Substitutions in a minibinder against a NifU N-terminal domain-containing protein

The target was the NIF system FeS cluster assembly NifU N-terminal domain-containing protein from Salinisphaera sp. Q1T1-3.

Target sequence: MTGRSPVMAHFLAPAHARCDVDSDQWHADAVIETPGADARGRLFLRVDDQGRLTAAFAAYGPPVVIAVLDGLCARVSGQTVASAQSLMPNDIEQAFCLSATQRYAAVMAIDVLAKALSNLGR

Starting binder sequence: DFKEELQKELEEVKEEDPEKALELLREVYENLKKFGPEKYSAENKEILKEVEKEIKELEKALSQ

The two are predicted to dock like this:
């Protein structure tokens, strides 16, 4: 039996993708676009009364971008803001076994997360 | 590489159950169309082309 890579698994069944992105429930969002990779991602965050995050995304791009954003949302959901702020691109690279040519997706994901987190207090 | 991994899985599935291989290809096709319209991803265009080719070949084989 062949196990699927994290990229394949997340791309085929993205649990945190949203088609209806204009929910009033979100407390913050951010957009990032990577012209060299022809990708655009939007990350949505809300925080509950216990300080825990819920995350979702809407994106267009290669399978690795979709997969990394879905995995980021899964990893951030249930975390505090402080814990989410500690995530680094290398954490994403290792979790998805990204190649050098795929590393940009991890950088994109962490950059959009940082931007969305900075928008939460406002 | 997503494309290489997809091709490897398709080769394995086609040997055991060509109808399941067709289901997988159609699922990949739908997700590529949903997340990778032509404007945003040259990589998705390339994968879509291969997926469409594989779908056509399997449909022909299964109709015989």
């Amino acid at each position: 039996m062949t196990g699927r890579s994290p990229v394949m698994a997340h791309f085929l069944a993205p649990a945190h993708a949203r088609c209806d992105v204009d929910s009033d429930q979100w407390h913050a969002d951010a957009v990032i676009e990577t012209p060299g990779a022809d990708a655009r991602g939007r990350l949505f965050l809300r925080v509950d009364d216990q300080g825990r995050l819920t995350a979702a995304f809407a994106a267009y791009g290669p399978p690795v971008v979709i997969a990394v954003l879905d995995g980021l949302c899964a990893r951030v959901s249930g975390q505090t803001v402080a814990s989410a702020q500690s995530l680094m691109p290398n954490d994403i690279e290792q979790a998805f076994c990204l190649s050098a040519t795929q590393r940009y997706a991890a950088v994109m994901a962490i950059d959009v997360l940082a931007k969305a987190l900075s928008n939460l207090g406002r | 590489d997503f494309k290489e991994e997809l091709q490897k899985e398709l080769e394995e599935v086609k040997e055991e159950d060509p109808e399941k291989a067709l289901e997988l290809l159609r699922e990949v096709y739908e997700n590529l169309k949903k997340f990778g319209p032509e404007k945003y991803s040259a990589e998705n265009k390339e994968i879509l082309k291969e997926v469409e080719k594989e779908i056509k070949e399997l449909e022909k084989a299964l109709s015989q």

All structures and effects described here came from computation, and none was measured experimentally.

The first mutant changed the binder from K to R at position 8 and N to Q at position 31, giving a predicted gain. Position 8 made no lasting target contact either way. In helix 2, N31 had hydrogen-bonded to the backbone of target F11 and L12. The longer Q31 kept only the F11 bond but rested against both residues, a snugger fit that may have contributed. This mutant became the parent sequence.

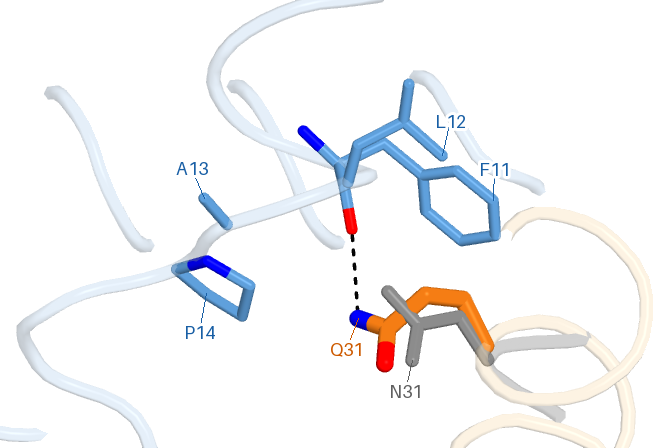
N to Q at binder position 31 near target F11, L12, A13 and P14, with the old side chain gray, the new one orange and target residues blue. The close-ups each come from a single predicted structure, whose polar contacts are dashed; the text goes by what most predictions agree on, which may be fewer bonds.

Substituting E to Q at position 12, E to A at position 38 and N to Q at position 44 was predicted to diminish binding. Binder Q12 only grazed target M1, and position 38 stayed out of contact. Q44 preserved the hydrogen bond from N44 to the backbone of target G61 and added packing against G61 and P62. The contacts did not explain the loss, and the parent sequence was kept.

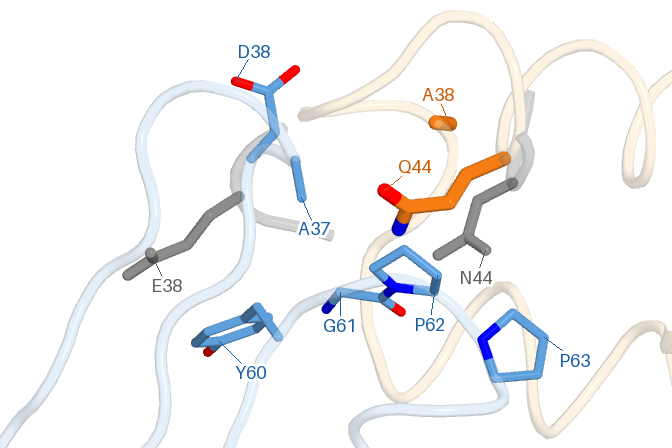
N to Q at position 44 and E to A at position 38, with target D38 and Y60 to P63.

With D to I at position 1 and V to D at position 28, the binder came out far behind in the prediction and could not be placed reliably on the target. Binder D1 had brushed target Q102, and V28 had lain at the edge of target F11 and L12. A carboxylate beside those nonpolar side chains would be costly to shield from water, a plausible cause of the loss.

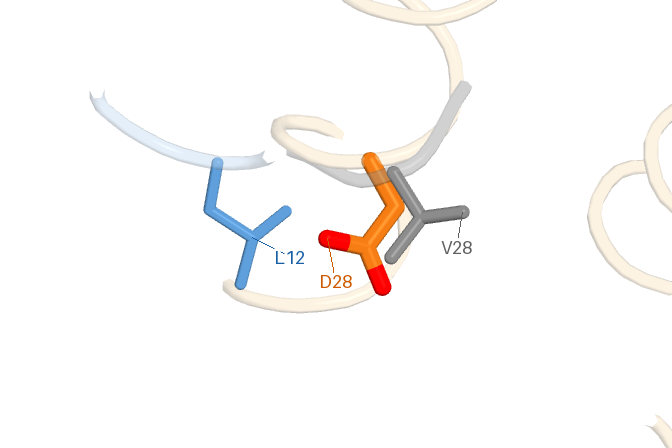
V to D at position 28, overlaid on the earlier pose beside target L12.

A large predicted loss followed F to L at position 2 and N to H at position 44. Binder L2 reached target M8, F11 and P63, as F2 had, but offered less surface and no aromatic ring. At the start of helix 3, H44 lay against target P62 and gave up the hydrogen bond to G61. Either substitution could have been responsible, and neither was kept.

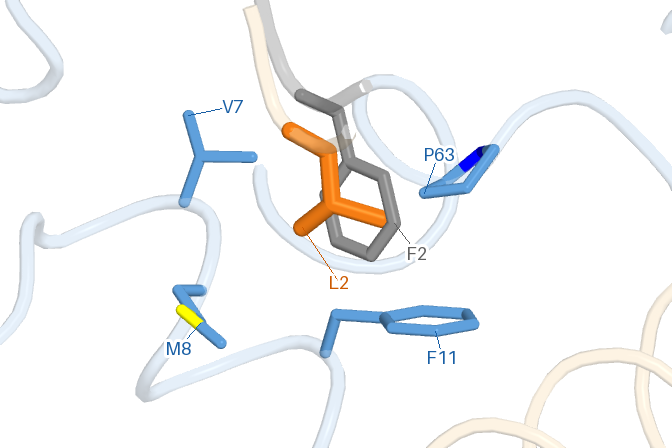
F to L at position 2, with target V7, M8, F11 and P63.

The combination of L to P at position 6, L to V at position 24 and E to A at position 38 was expected to hurt greatly, and it yielded no dependable model of the complex. Binder L6 had lightly touched target M8, and L24 had skimmed target R4 and L12. Proline lacks a backbone amide hydrogen and may have disrupted helix 1, which presented F2 to the target.

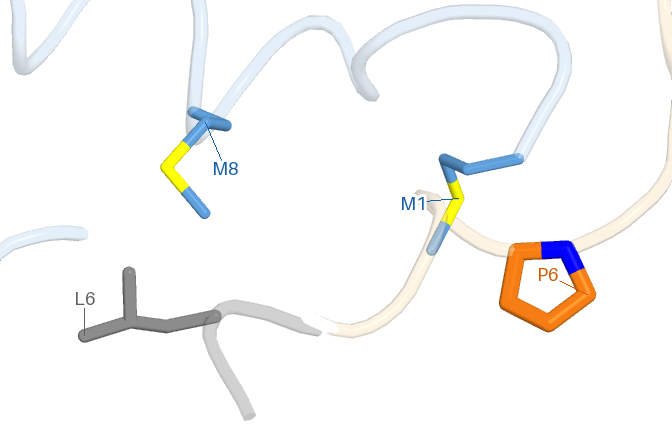
L to P at position 6, overlaid on the earlier pose near target M1 and M8.

Changing L to I at position 24 and L to E at position 32 produced a predicted loss. Binder I24 stayed marginally in touch with target R4 but no longer reached L12. E32 still lay against target F11, as L32 had, although a charged side chain was probably a poorer partner for that ring. The parent sequence stood.

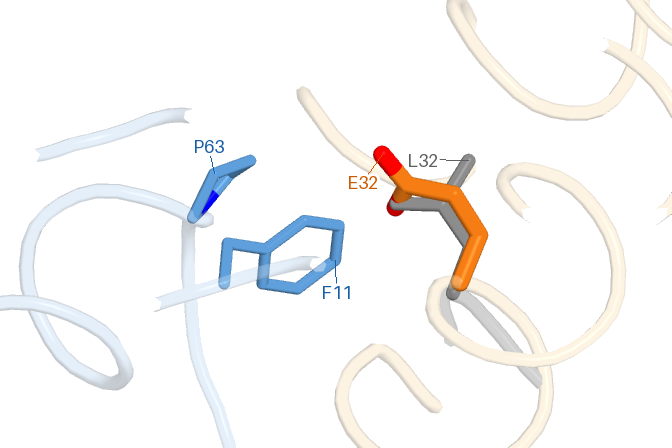
L to E at position 32, with target F11 and P63.

The mutant carrying L to E at position 6 and E to L at position 38 fell far behind in the prediction, with no trustworthy binding arrangement. Binder E38, in a loop, had made no steady target contact. Glutamate suits helices, so the loss suggested that position 6 also needed nonpolar character, whether for target M8 or for the binder's own core.

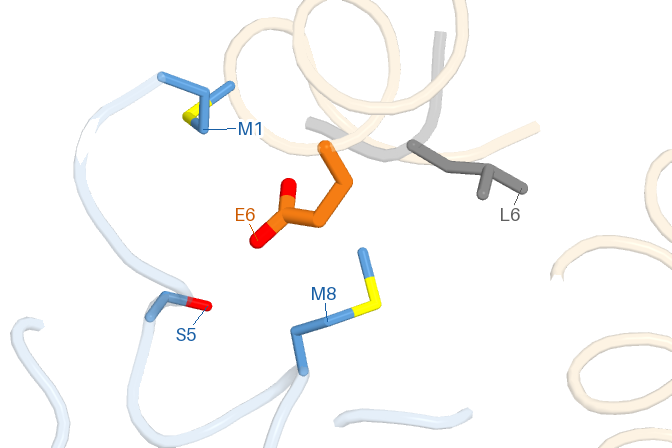
L to E at position 6, overlaid on the earlier pose near target M1, S5 and M8.

Together, L to I at position 32 and I to M at position 47 were predicted to diminish binding. Binder I32 kept the contact with target F11, and M47 met target P63 more fully than I47 had. The contacts gave no clear reason for the loss, though beta-branched isoleucine is less suited to helices than leucine. Both substitutions were dropped.

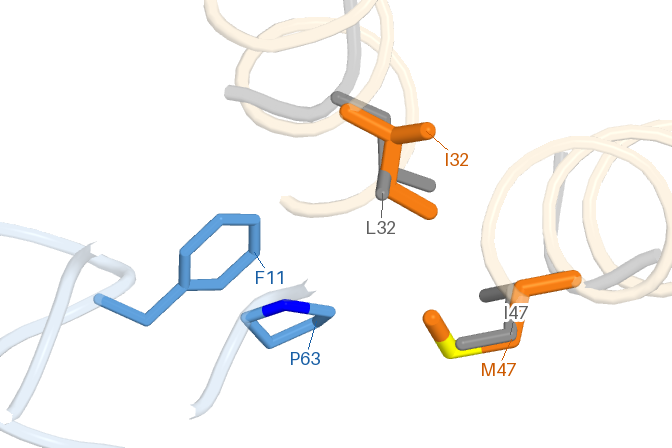
L to I at position 32 and I to M at position 47, with target F11 and P63.

A mutant with E to H at position 27 and Q to R at position 31 came out behind in the prediction. Binder H27 leaned on target L12, which E27 had scarcely reached, and hydrogen-bonded to its backbone. R31 still covered target F11 and L12, but its backbone hydrogen bond went to L12 instead of F11. The original bond may have been worth more than its replacements.

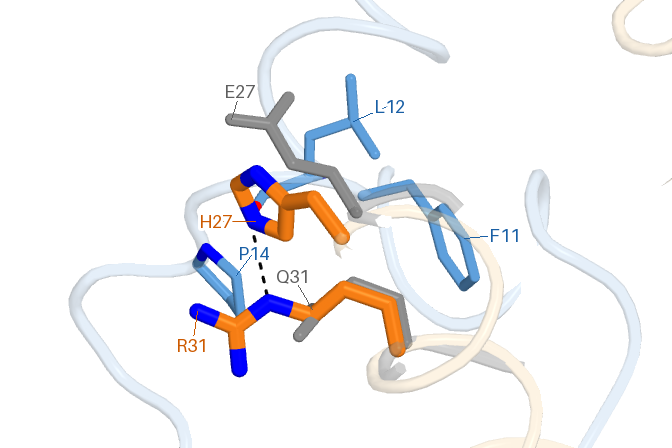
Q to R at position 31 and E to H at position 27, with target F11, L12 and P14.

Binding was predicted to fall sharply with L to I at position 24, V to F at position 28 and F to Y at position 35. Binder I24 again lost touch with target L12, while the bulky F28 pressed against M8 and L12. Y35 retained the contacts of F35 with target P14, A17, I66 and the G61 backbone, but lost F11. Crowding at position 28, or a hydroxyl in a nonpolar pocket, could have been the cause.

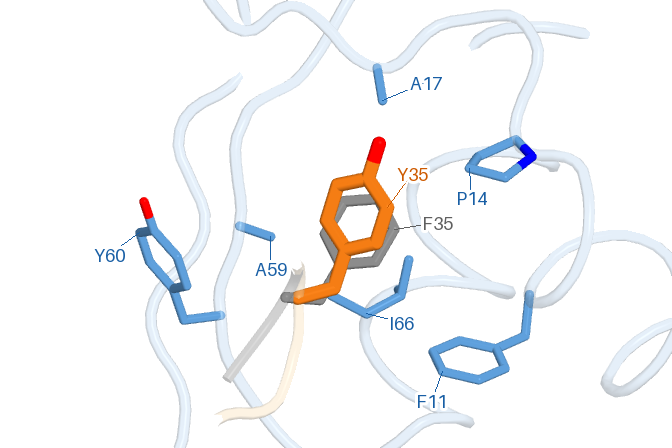
F to Y at position 35, with target F11, P14, A17, A59, Y60 and I66.

Introducing F to M at position 2, Q to E at position 31 and E to I at position 38 gave a large predicted loss and left the binder's placement uncertain. The binder lost the ring that had sat against target M8, F11 and P63. In addition, a charged E31 could not donate the hydrogen bond that Q31 had made to the target F11 backbone. The parent sequence was retained.

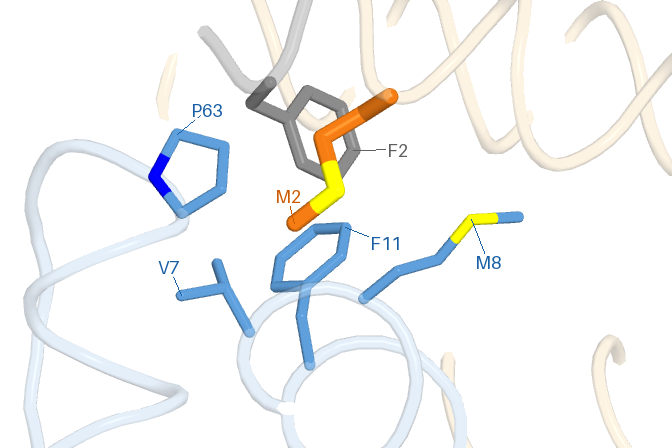
F to M at position 2, with target V7, M8, F11 and P63.

The pairing of E to K at position 27 and P to G at position 37 was predicted to boost binding. Binder K27 settled against target L12, probably through the long nonpolar stem of lysine, where E27 had made only faint contact. In the loop, G37 surrendered most of the contact between P37 and target Y60, but may have allowed the backbone to relax. The two effects were not separated, and both substitutions entered the parent sequence.

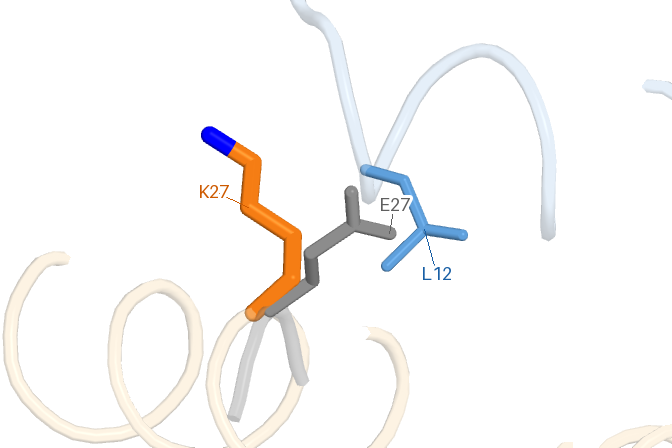
E to K at position 27, beside target L12.

Next, L to K at position 22 and E to A at position 43 were expected to hurt considerably. Binder position 22 made no steady target contact in either form, and A43 lost the slight contact of E43 with target P62 and P63. Binder V28 and Y40 gained packing against target L12 and Y60, respectively. These shifts hardly explained so large a loss, and the lysine may instead have disturbed the binder's fold.

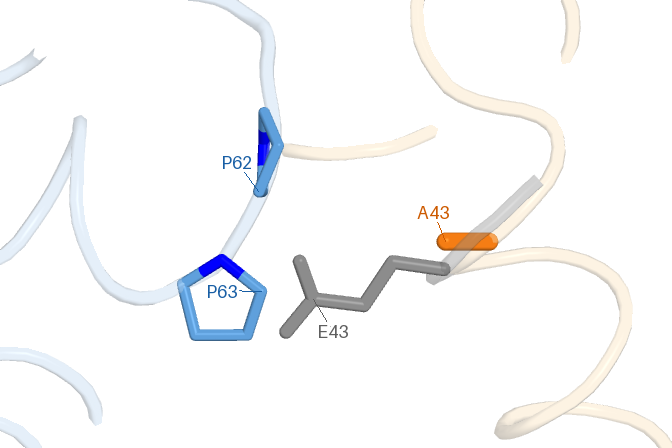
E to A at position 43, with target P62 and P63.

A predicted loss resulted from L to I at position 6 and G to I at position 37. Binder I6 lay more fully against target M8 than L6 had. I37 reached target P63, whereas G37 had grazed Y60. The added contact did not account for the outcome, which might have reflected strain from branched side chains in the helix or loop. The parent sequence was unchanged.

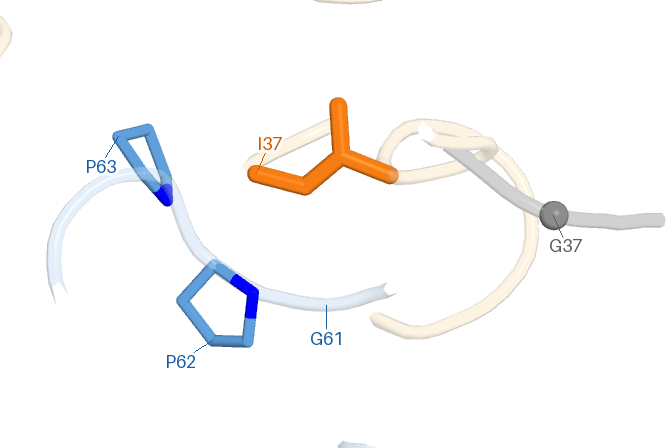
G to I at position 37, with the old binder overlaid on the new pose near target G61, P62 and P63.

With K to E at position 27, F to W at position 35 and S to N at position 41, the mutant came out behind in the prediction. Binder E27 largely withdrew from target L12, and the larger W35 traded target P14 for C19. N41 added a hydrogen bond to the target D38 backbone, but binder E5 lost its bond to the target S5 backbone and its packing with M8. The tryptophan may have shifted the binder, and none of these substitutions was kept.

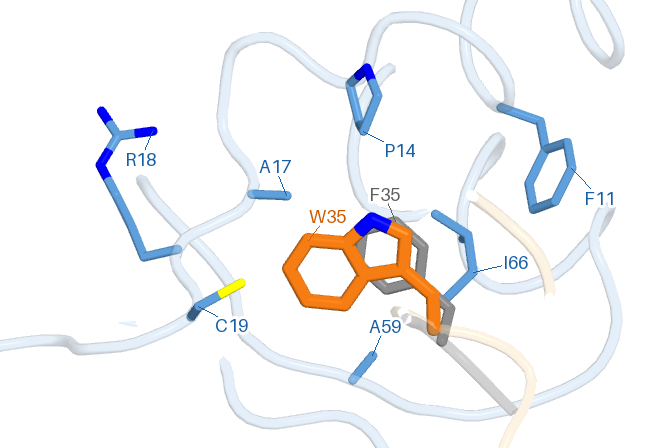
F to W at position 35, with target F11, P14, A17, R18, C19, A59 and I66.

Substituting Y to R at position 29, K to R at position 34 and Y to P at position 40 was expected to help. Binder positions 29 and 40 had no steady target contact before or after, and R34 brushed target P14 and A17 where K34 had brushed C19. Binder E5 lost its packing with target S5 and M8 and its bond to the S5 backbone. The contacts did not explain the gain, although proline may have stiffened the loop. This mutant became the parent sequence.

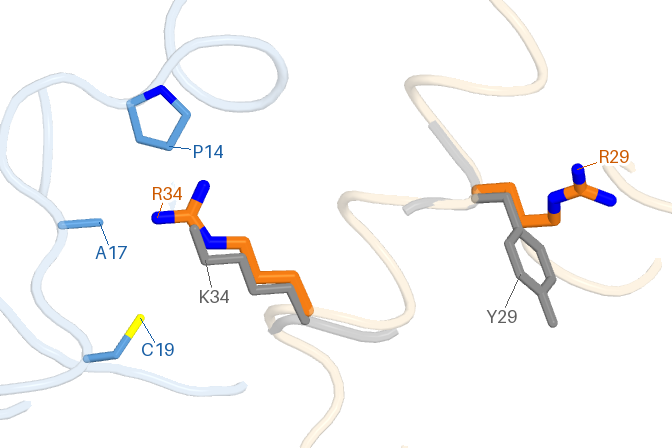
K to R at position 34 and Y to R at position 29, with target P14, A17 and C19.

The mutant with L to A at position 6 and N to E at position 44 showed a large predicted loss and no reliably modelled complex. Alanine removed most of the side chain that had rested on target M8. Unlike binder N44, a charged E44 could not donate a hydrogen bond to the target G61 backbone. Both substitutions were discarded.

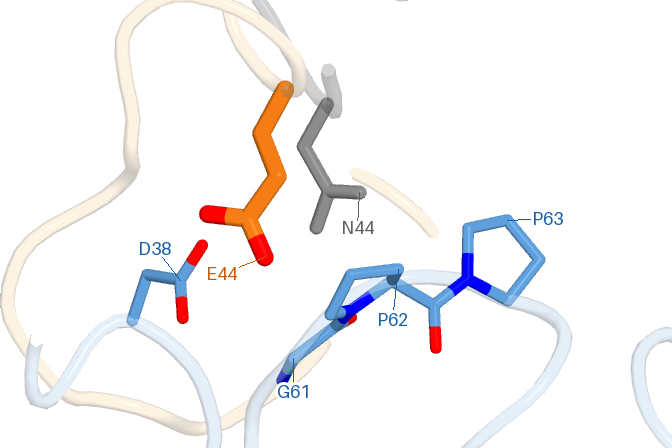
N to E at position 44, overlaid on the earlier pose near target D38, G61, P62 and P63.

The best design was therefore the last parent sequence, which carried R8, K27, R29, Q31, R34, G37 and P40. It came out far ahead of the starting binder in the prediction, with a confidently modelled interface.

Final binder sequence: DFKEELQRELEEVKEEDPEKALELLRKVREQLKRFGGEKPSAENKEILKEVEKEIKELEKALSQ

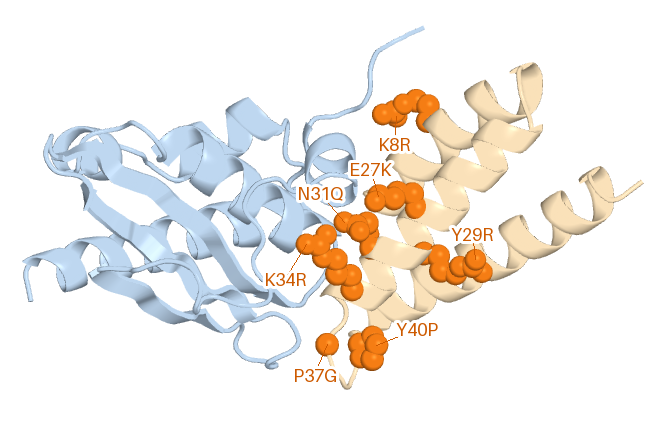
The final complex, with the target pale blue, the binder pale orange and side chains that differ from the start shown as orange spheres.

Because substitutions were always made in groups, preferences at single positions remained inferences. The predictions favored a nonpolar interface built on two binder phenylalanines: F2 against target M8, F11 and P63, and F35 against target P14, A17 and I66, with a backbone hydrogen bond to G61. Binder L6, L32 and I47 covered target M8, F11 and P63, respectively, and the long side chain of K27 covered L12. Neutral amides were favored for bonding to the target backbone, with glutamine at position 31 for F11 and asparagine at position 44 for G61. At the margin, binder E9 formed a salt bridge with target R4, and binder E5 hydrogen-bonded to target S5.

The predictions argued against replacing either phenylalanine or L6, even with similar residues, and against charge at binder positions 22, 28, 31, 32 and 44 or bulk at position 28. They favored a close fit of nonpolar side chains and well-placed amides over simply adding contacts.